# Designing a minibinder for a bacterial ACT domain-containing protein

The binder covers an exposed strand edge and a neighboring helix on its target, a bacterial ACT domain-containing protein. The strand offers backbone hydrogen bonds, while the helix offers a largely hydrophobic face.

Target: MWNPPKYLVVETAVLPEVFSKVIYAKELLENGETHNISHAAKLAGISRSAIYKYRDSVFPYAREMSGKVVSIYVLLRDKPGVLSGLIAELYRNGVNILTINQNIPVDGLAAVSVSISLDATSTSDMELVNALKKLDGVVEARRLAGH

Starting binder, 94 residues: DEDKPYRFKLSENLSLIVTDDGKFELFYRPKGSRNSLTLTLNLAKGITRSDAKELFKKLSDLYERLEKRGGDDGKLSRDDIFDLILEVVKIINQ

Here is the predicted structure of the unmutated complex.
């Protein structure tokens, strides 16, 4: 019996529209255009259940994600322990850090860019970004790969 | 620009630059290795001379310990690099 890969890369043109609409709804939430999942679903023309069903399984793909260096943008609250927590999570996920650049905080928020090297057999960048979003003091986390 | 930077060379592969206006840069550049690191922290407040001196002392102590573990050529393992980053961040963002 064939053992399929865990993930596939597929052109959006051959997929059901629901997948592209889930991506759009996720972008609305990530960009701060709405913080309400019901509103994001309405704007994207899909149900809330479709977002919940697919949001952790369907991701946009960028070419520089093909196992090379990945850049991640993170917006952190400027308080003790937040940057340390970010570093610890990166370590736990098995990545190599190449650069960290924390900008001067503005209005209590610090923009941080991180360049990392991913092992092809370790955590995916999608899983990593999701883990970073869950950390205390992380307001925003996203990959900077061409969007 | 670089008014009165405190420059510390911890080894041939590891250096630290701290400026009065709060810019902090750590460079790890091992010869013959692709495992380089650049850590840049821009703080809203400056770092005092005392804080910079304390940071240098703590990082020197850490580097000595890492060197004794078998990094005779000054090359740090992945775990050692993360330990270094975490120590810097703890001191700066405490």
């Amino acid at each position: 019996m064939w053992n399929p890969p865990k993930y596939l890369v597929v052109e959006t043109a051959v997929l059901p529209e629901v997948f592209s609409k889930v991506i759009y709804a996720k972008e609305l939430l990530e960009n701060g255009e709405t913080h309400n999942i019901s509103h994001a679903a309405k704007l994207a023309g899909i149900s809330r259940s479709a977002i919940y069903k697919y949001r952790d399984s369907v991701f946009p793909y960028a070419r520089e994600m093909s196992g090379k260096v990945v850049s991640i943008y993170v917006l952190l609250r400027d308080k003790p322990g937040v940057l340390s927590g970010l570093i610890a999570e990166l370590y736990r996920n098995g990545v190599n850090i190449l650069t960290i650049n924390q900008n001067i905080p503005v209005d209590g928020l610090a923009a941080v860019s991180v360049s990392i090297s991913l092992d092809a057999t370790s955590t995916s960048d999608m899983e990593l970004v999701n883990a970073l979003k869950k950390l205390d003091g992380v307001v925003e986390a996203r990959r900077l790969a061409g969007h | 620009d670089e008014d009165k930077p405190y420059r510390f060379k911890l080894s041939e592969n590891l250096s630290l630059i701290v400026t009065d206006d709060g810019k902090f840069e750590l460079f790890y550049r091992p010869k013959g290795s692709r495992n380089s690191l650049t850590l840049t922290l821009n703080l809203a407040k400056g770092i005092t001379r005392s804080d910079a001196k304390e940071l240098f002392k703590k990082l020197s102590d850490l580097y000595e310990r890492l060197e004794k573990r078998g990094g005779d050529d000054g090359k740090l393992s992945r775990d050692d690099i993360f330990d270094l980053i975490l120590e810097v961040v703890k001191i700066i963002n405490q």

Binder strand 4 pairs with target L98, I100 and Q102, and binder helix 2 lies across target L83, S84, I87 and Y91. All structures and outcomes here come from computation, not from an assay. Each mutant is built on and compared with the best design so far, called the reference. Mutations are always in the binder.

## T38E + N42E + F82Y + D83E

Problem: What does T38E + N42E + F82Y + D83E do to the starting design?

Solution: It is predicted to be tolerated, and the reference stays. Binder Y82 keeps phenylalanine's contacts and adds a hydrogen bond to the target's V95 backbone. Binder E38 and E42 preserve strand pairing, but lose contact with target T99 and an extra bond to target Q102, respectively. Gains and losses may cancel.

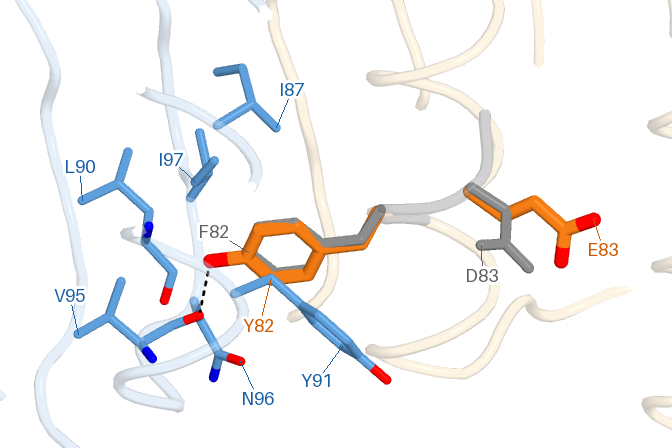
F82Y and D83E near target I87, Y91 and V95, with old side chains gray, new ones orange and target residues blue. In every panel, a dashed line is a polar contact in that particular model; the text follows the consensus of the predictions, so the two can differ.

## S36D + L39T + A44V + F82K

Problem: How does S36D + L39T + A44V + F82K fare?

Solution: This mutant is predicted to bind worse. Binder K82 retains only target Y91, giving up I87, L90 and I97, a patch that probably suits a charged side chain poorly. The binder strand slips by two residues, so its T40 pairs with target L98. New contacts from binder T39 and V44 apparently do not compensate.

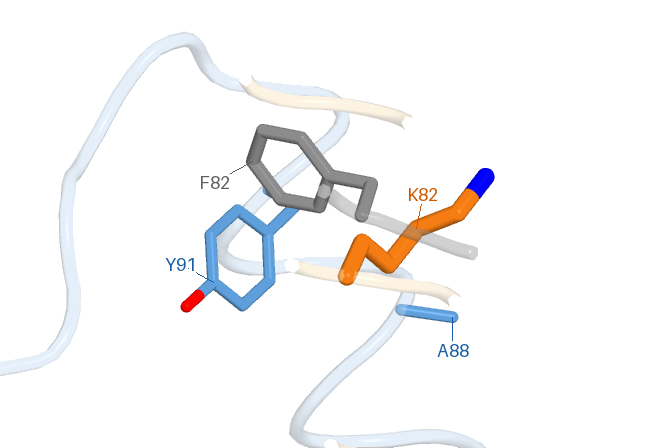
F82K beside target A88 and Y91.

## L37D + L39I + F82Y + I85P

Problem: What follows from L37D + L39I + F82Y + I85P?

Solution: Predicted binding weakens greatly. Binder D37 and P85 both lose target I97, I39 leaves target I100, and the strand slips again. Tyrosine at binder 82 was tolerated earlier, so suspicion falls on the other mutations, including a proline that may distort helix 2.

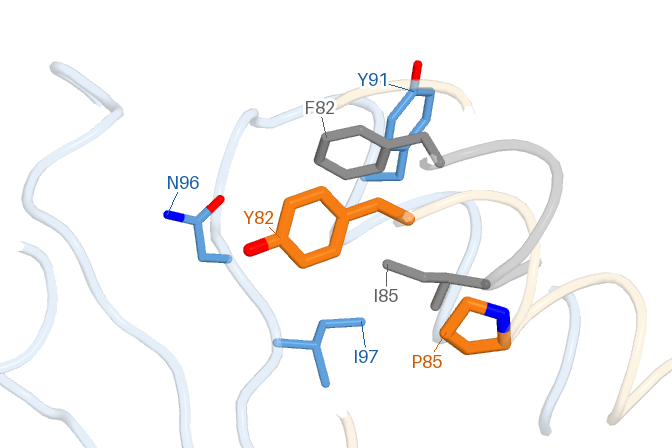
F82Y and I85P with target Y91, N96 and I97.

## L41F + D79E + F82W + I85L

Problem: How does the model judge L41F + D79E + F82W + I85L?

Solution: It finds this mutant far less likely to bind. Binder F41 gains target L83 and I100, but the pose moves. On the binder helix, W82 and L85 lose target I97, E79 loses the hydrogen bond to target Y91, and L86 leaves the target helix. The larger rings may prevent the helices from settling together.

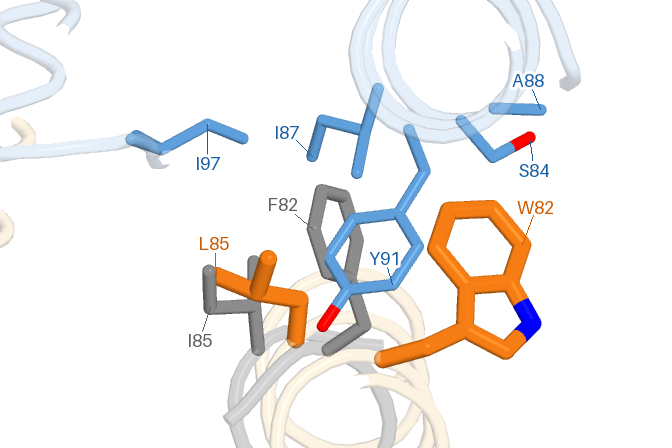
F82W and I85L near target I87, A88, Y91 and I97.

## S36I + L43D + F82I + N93H

Problem: What is the effect of S36I + L43D + F82I + N93H?

Solution: The set is predicted to be very damaging. Binder D43 sits near target D78, where like charges may repel, and binder I82 misses target L90 and I97. These changes plausibly outweigh a new hydrogen bond from binder H93 to target Q102.

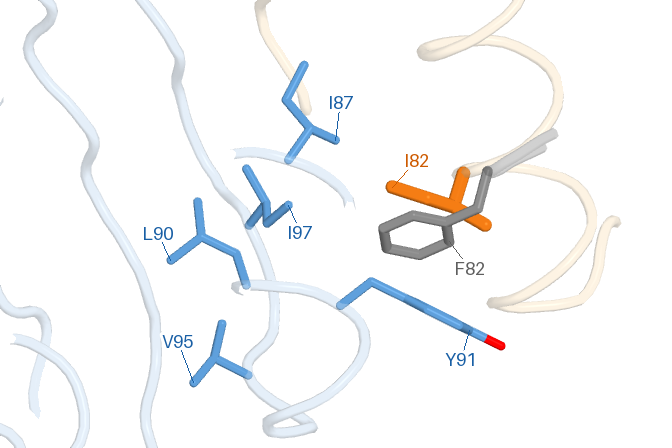
F82I among target I87, L90, Y91 and I97.

## S36I + T40F + A44Y + K90E

Problem: Does S36I + T40F + A44Y + K90E change predicted binding?

Solution: It stays about level, so the reference is unchanged. Binder F40 keeps its backbone bonds to target I100 and Q102 and rests on T99 and N101, while binder L41 loses target Q102. The other new side chains only graze the target. Backbone pairing seems to leave room for a large ring at binder 40.

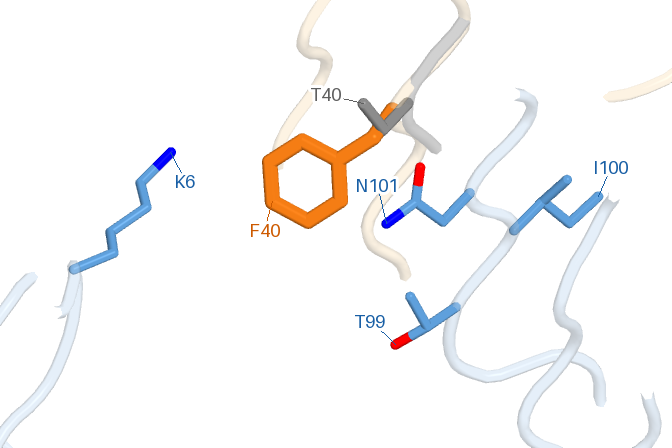
T40F beside target T99, I100 and N101.

## T38E + N42E + D51E + F82Y

Problem: Where does T38E + N42E + D51E + F82Y stand?

Solution: The model predicts a neutral effect, and nothing is carried forward. Binder E38, E42 and Y82 behave as in the first mutant, including tyrosine's bond to target V95. Binder E51, like E83 there, has no lasting target contact, which fits the matching outcomes.

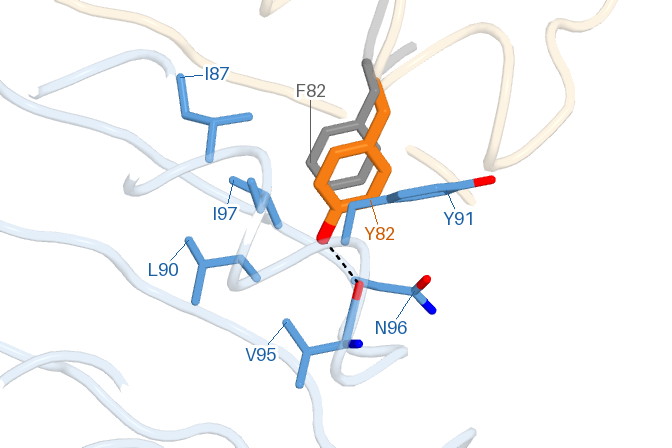
F82Y with target I87, Y91, V95 and I97.

## T38N + L39F + R78P + F82V

Problem: What happens with T38N + L39F + R78P + F82V?

Solution: Binding is predicted to be much worse. No reliable placement emerges, so the new contacts cannot be read. In the reference, binder R78 hydrogen-bonds to target N96 and the backbone of Y91 and V95. Proline cannot make those side-chain bonds and valine is much smaller than phenylalanine, but blame cannot be assigned.

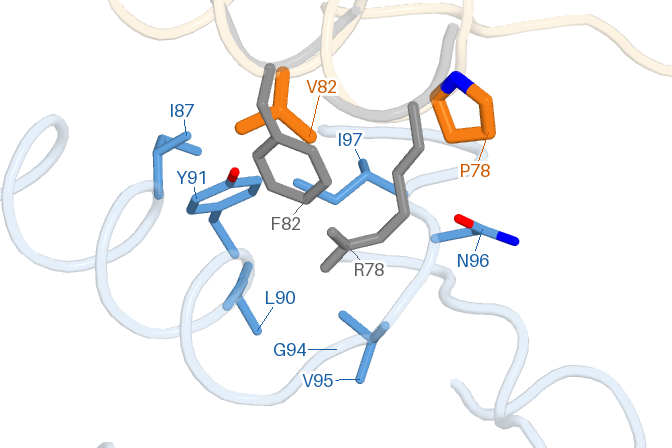
F82V and R78P laid onto the reference pose near target Y91, V95 and N96.

## S36R + N42E + R49E + L86M

Problem: How does S36R + N42E + R49E + L86M compare?

Solution: It is predicted to strengthen binding and becomes the reference, with all four mutations kept. Binder E42 still pairs with target Q102 and trades an extra bond there for one to the I104 backbone. Binder M86 keeps target S84 and I87, R36 only brushes the target, and E49 makes no steady contact.

Nearby, binder I85 gains target I100, and F82 exchanges target L90 and I97 for A88. The I104 bond may help, but N42E lacked it in two neutral mutants, so context seems to matter.

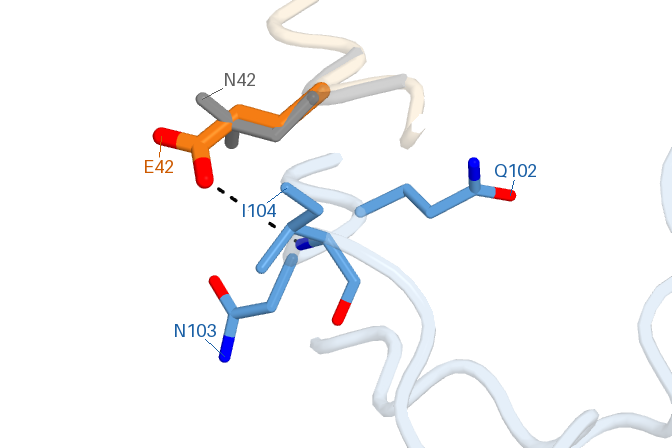
N42E beside target Q102, N103 and I104.

## R34K + R36H + R78M + F82M

Problem: What does R34K + R36H + R78M + F82M do?

Solution: By the model, the mutant is much less likely to bind. Binder M78 touches target N96 but loses all of arginine's hydrogen bonds, and the pose changes. Binder M82 still reaches target I87 and Y91, so the missing polar anchor is a plausible cause, though the lost ring may also count.

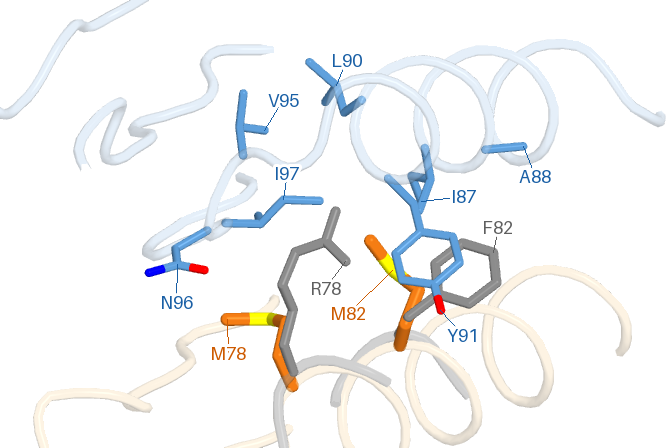
R78M and F82M near target I87, Y91, V95 and N96.

## R34D + T38E + E67M + F82Y

Problem: What comes of R34D + T38E + E67M + F82Y?

Solution: These mutations are predicted to be tolerated, leaving the reference in place. Binder Y82 meets target I87, A88 and Y91 just as phenylalanine does, and E38 maintains strand pairing. Binder D34 and M67 form no stable target contacts.

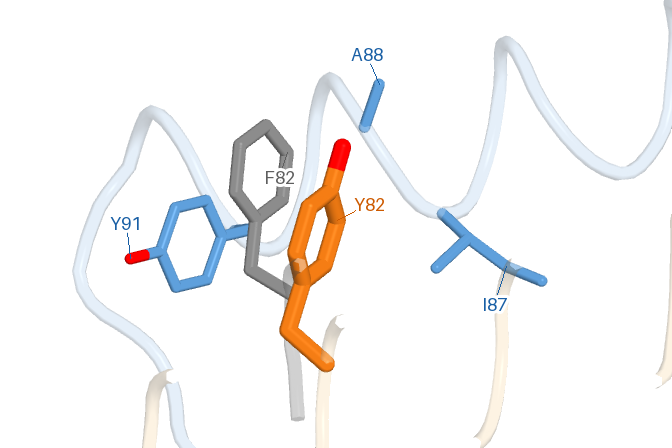
F82Y against target I87, A88 and Y91.

## N35F + E42D + R78Q + D79Q

Problem: How is binding expected to respond to N35F + E42D + R78Q + D79Q?

Solution: A large drop is predicted. Binder Q78 is polar yet makes none of arginine's hydrogen bonds, and the shorter D42 loses the bond to target I104. Binder Q79 preserves the bond to target Y91, so reduced reach at binder 78 and 42 is the likelier explanation.

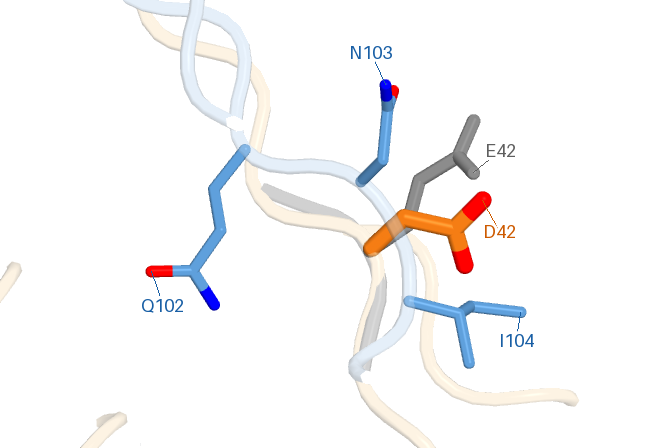
E42D with target Q102, N103 and I104.

## R34E + T38K + I81K + F82Y

Problem: What does the model make of R34E + T38K + I81K + F82Y?

Solution: The combination is predicted to be advantageous, and all four mutations pass into a new reference. Binder K81 hydrogen-bonds to target N96 and the I97 backbone, where isoleucine had no steady contact. Binder E34 settles against target A62 and M65, and binder N35 gains a bond to target N96.

Binder K38 and Y82 keep their predecessors' contacts, while R78 loses its bond to target Y91 and I85 loses target I100. The added polar links probably contribute, though no mutation is isolated.

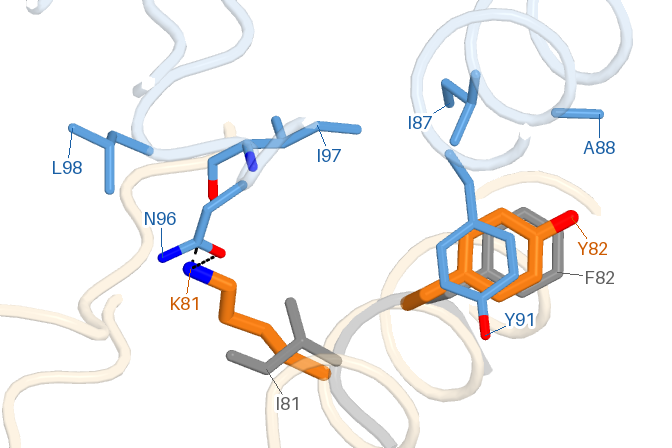
F82Y and I81K near target I87, Y91, N96 and I97.

## E34N + L37V + E42P + K81F

Problem: How does E34N + L37V + E42P + K81F affect the design?

Solution: It is predicted to weaken binding. Binder P42 lacks a backbone NH and no longer pairs with target Q102. Binder F81 loses lysine's hydrogen bonds, and N34 leaves target A62 and M65. A new salt bridge from binder K9 to target E33 apparently falls short of replacing them.

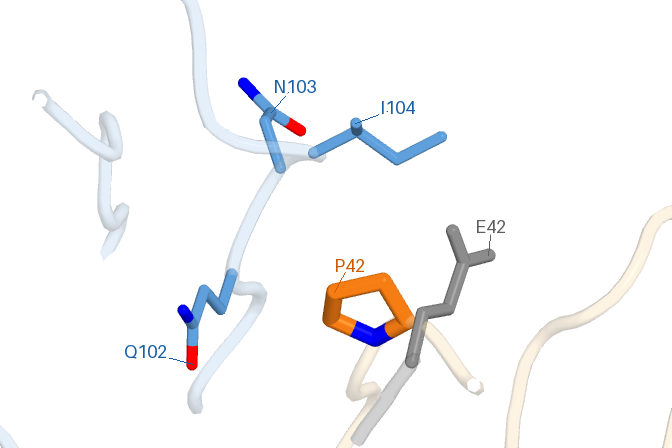
E42P beside target Q102, N103 and I104.

## S33H + N35Y + K38Y + Y82F

Problem: What results from S33H + N35Y + K38Y + Y82F?

Solution: The mutant is predicted to bind worse. Binder Y35 loses asparagine's bonds to target E64 and N96, and H33 replaces binder E34 against target M65. Binder Y38 keeps strand pairing and F82 keeps its contacts, which points toward the loop as the cause.

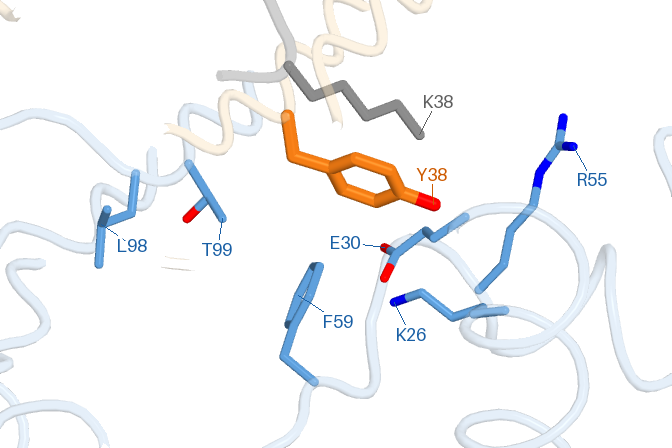
K38Y near target E30, L98 and T99.

## What this target wants

The best design carries R34E + S36R + T38K + N42E + R49E + I81K + F82Y + L86M and is predicted, with a confidently modelled interface, to bind better than the start.

Final binder: DEDKPYRFKLSENLSLIVTDDGKFELFYRPKGSENRLKLTLELAKGITESDAKELFKKLSDLYERLEKRGGDDGKLSRDDKYDLIMEVVKIINQ

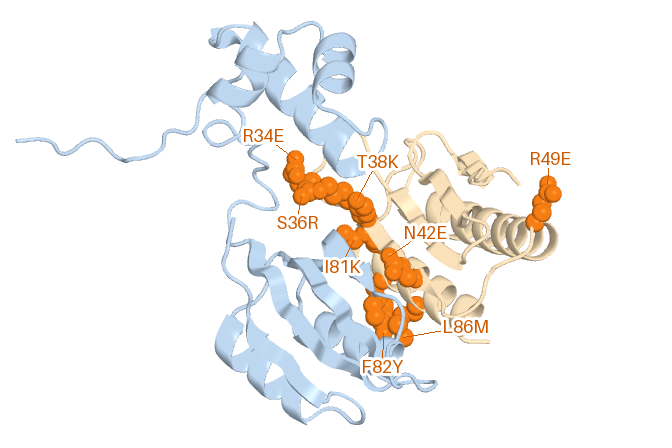
The final complex, with the target pale blue, the binder pale orange and mutated side chains as orange spheres.

The predictions favor a binder strand whose residues 38, 40 and 42 pair with target L98, I100 and Q102. Side chains at 38 and 40 can vary, while glutamate at 42 can reach the target's I104 backbone. Leucine at binder 39 covers target I100.

Against the target helix, they favor phenylalanine or tyrosine at binder 82, supported by hydrophobic I85, M86 and V89, with D79 bonding to target Y91. Around target N96, they favor the binder's long, basic R78 and K81 and polar N35, with binder E34 lying against target M65.

Mutants predicted to bind worse suggest avoiding replacement of binder R78 or L39, nonaromatic residues or tryptophan at 82, proline in the pairing strand or helix 2, and an acid near target D78. Each warning is an inference from mutations made together.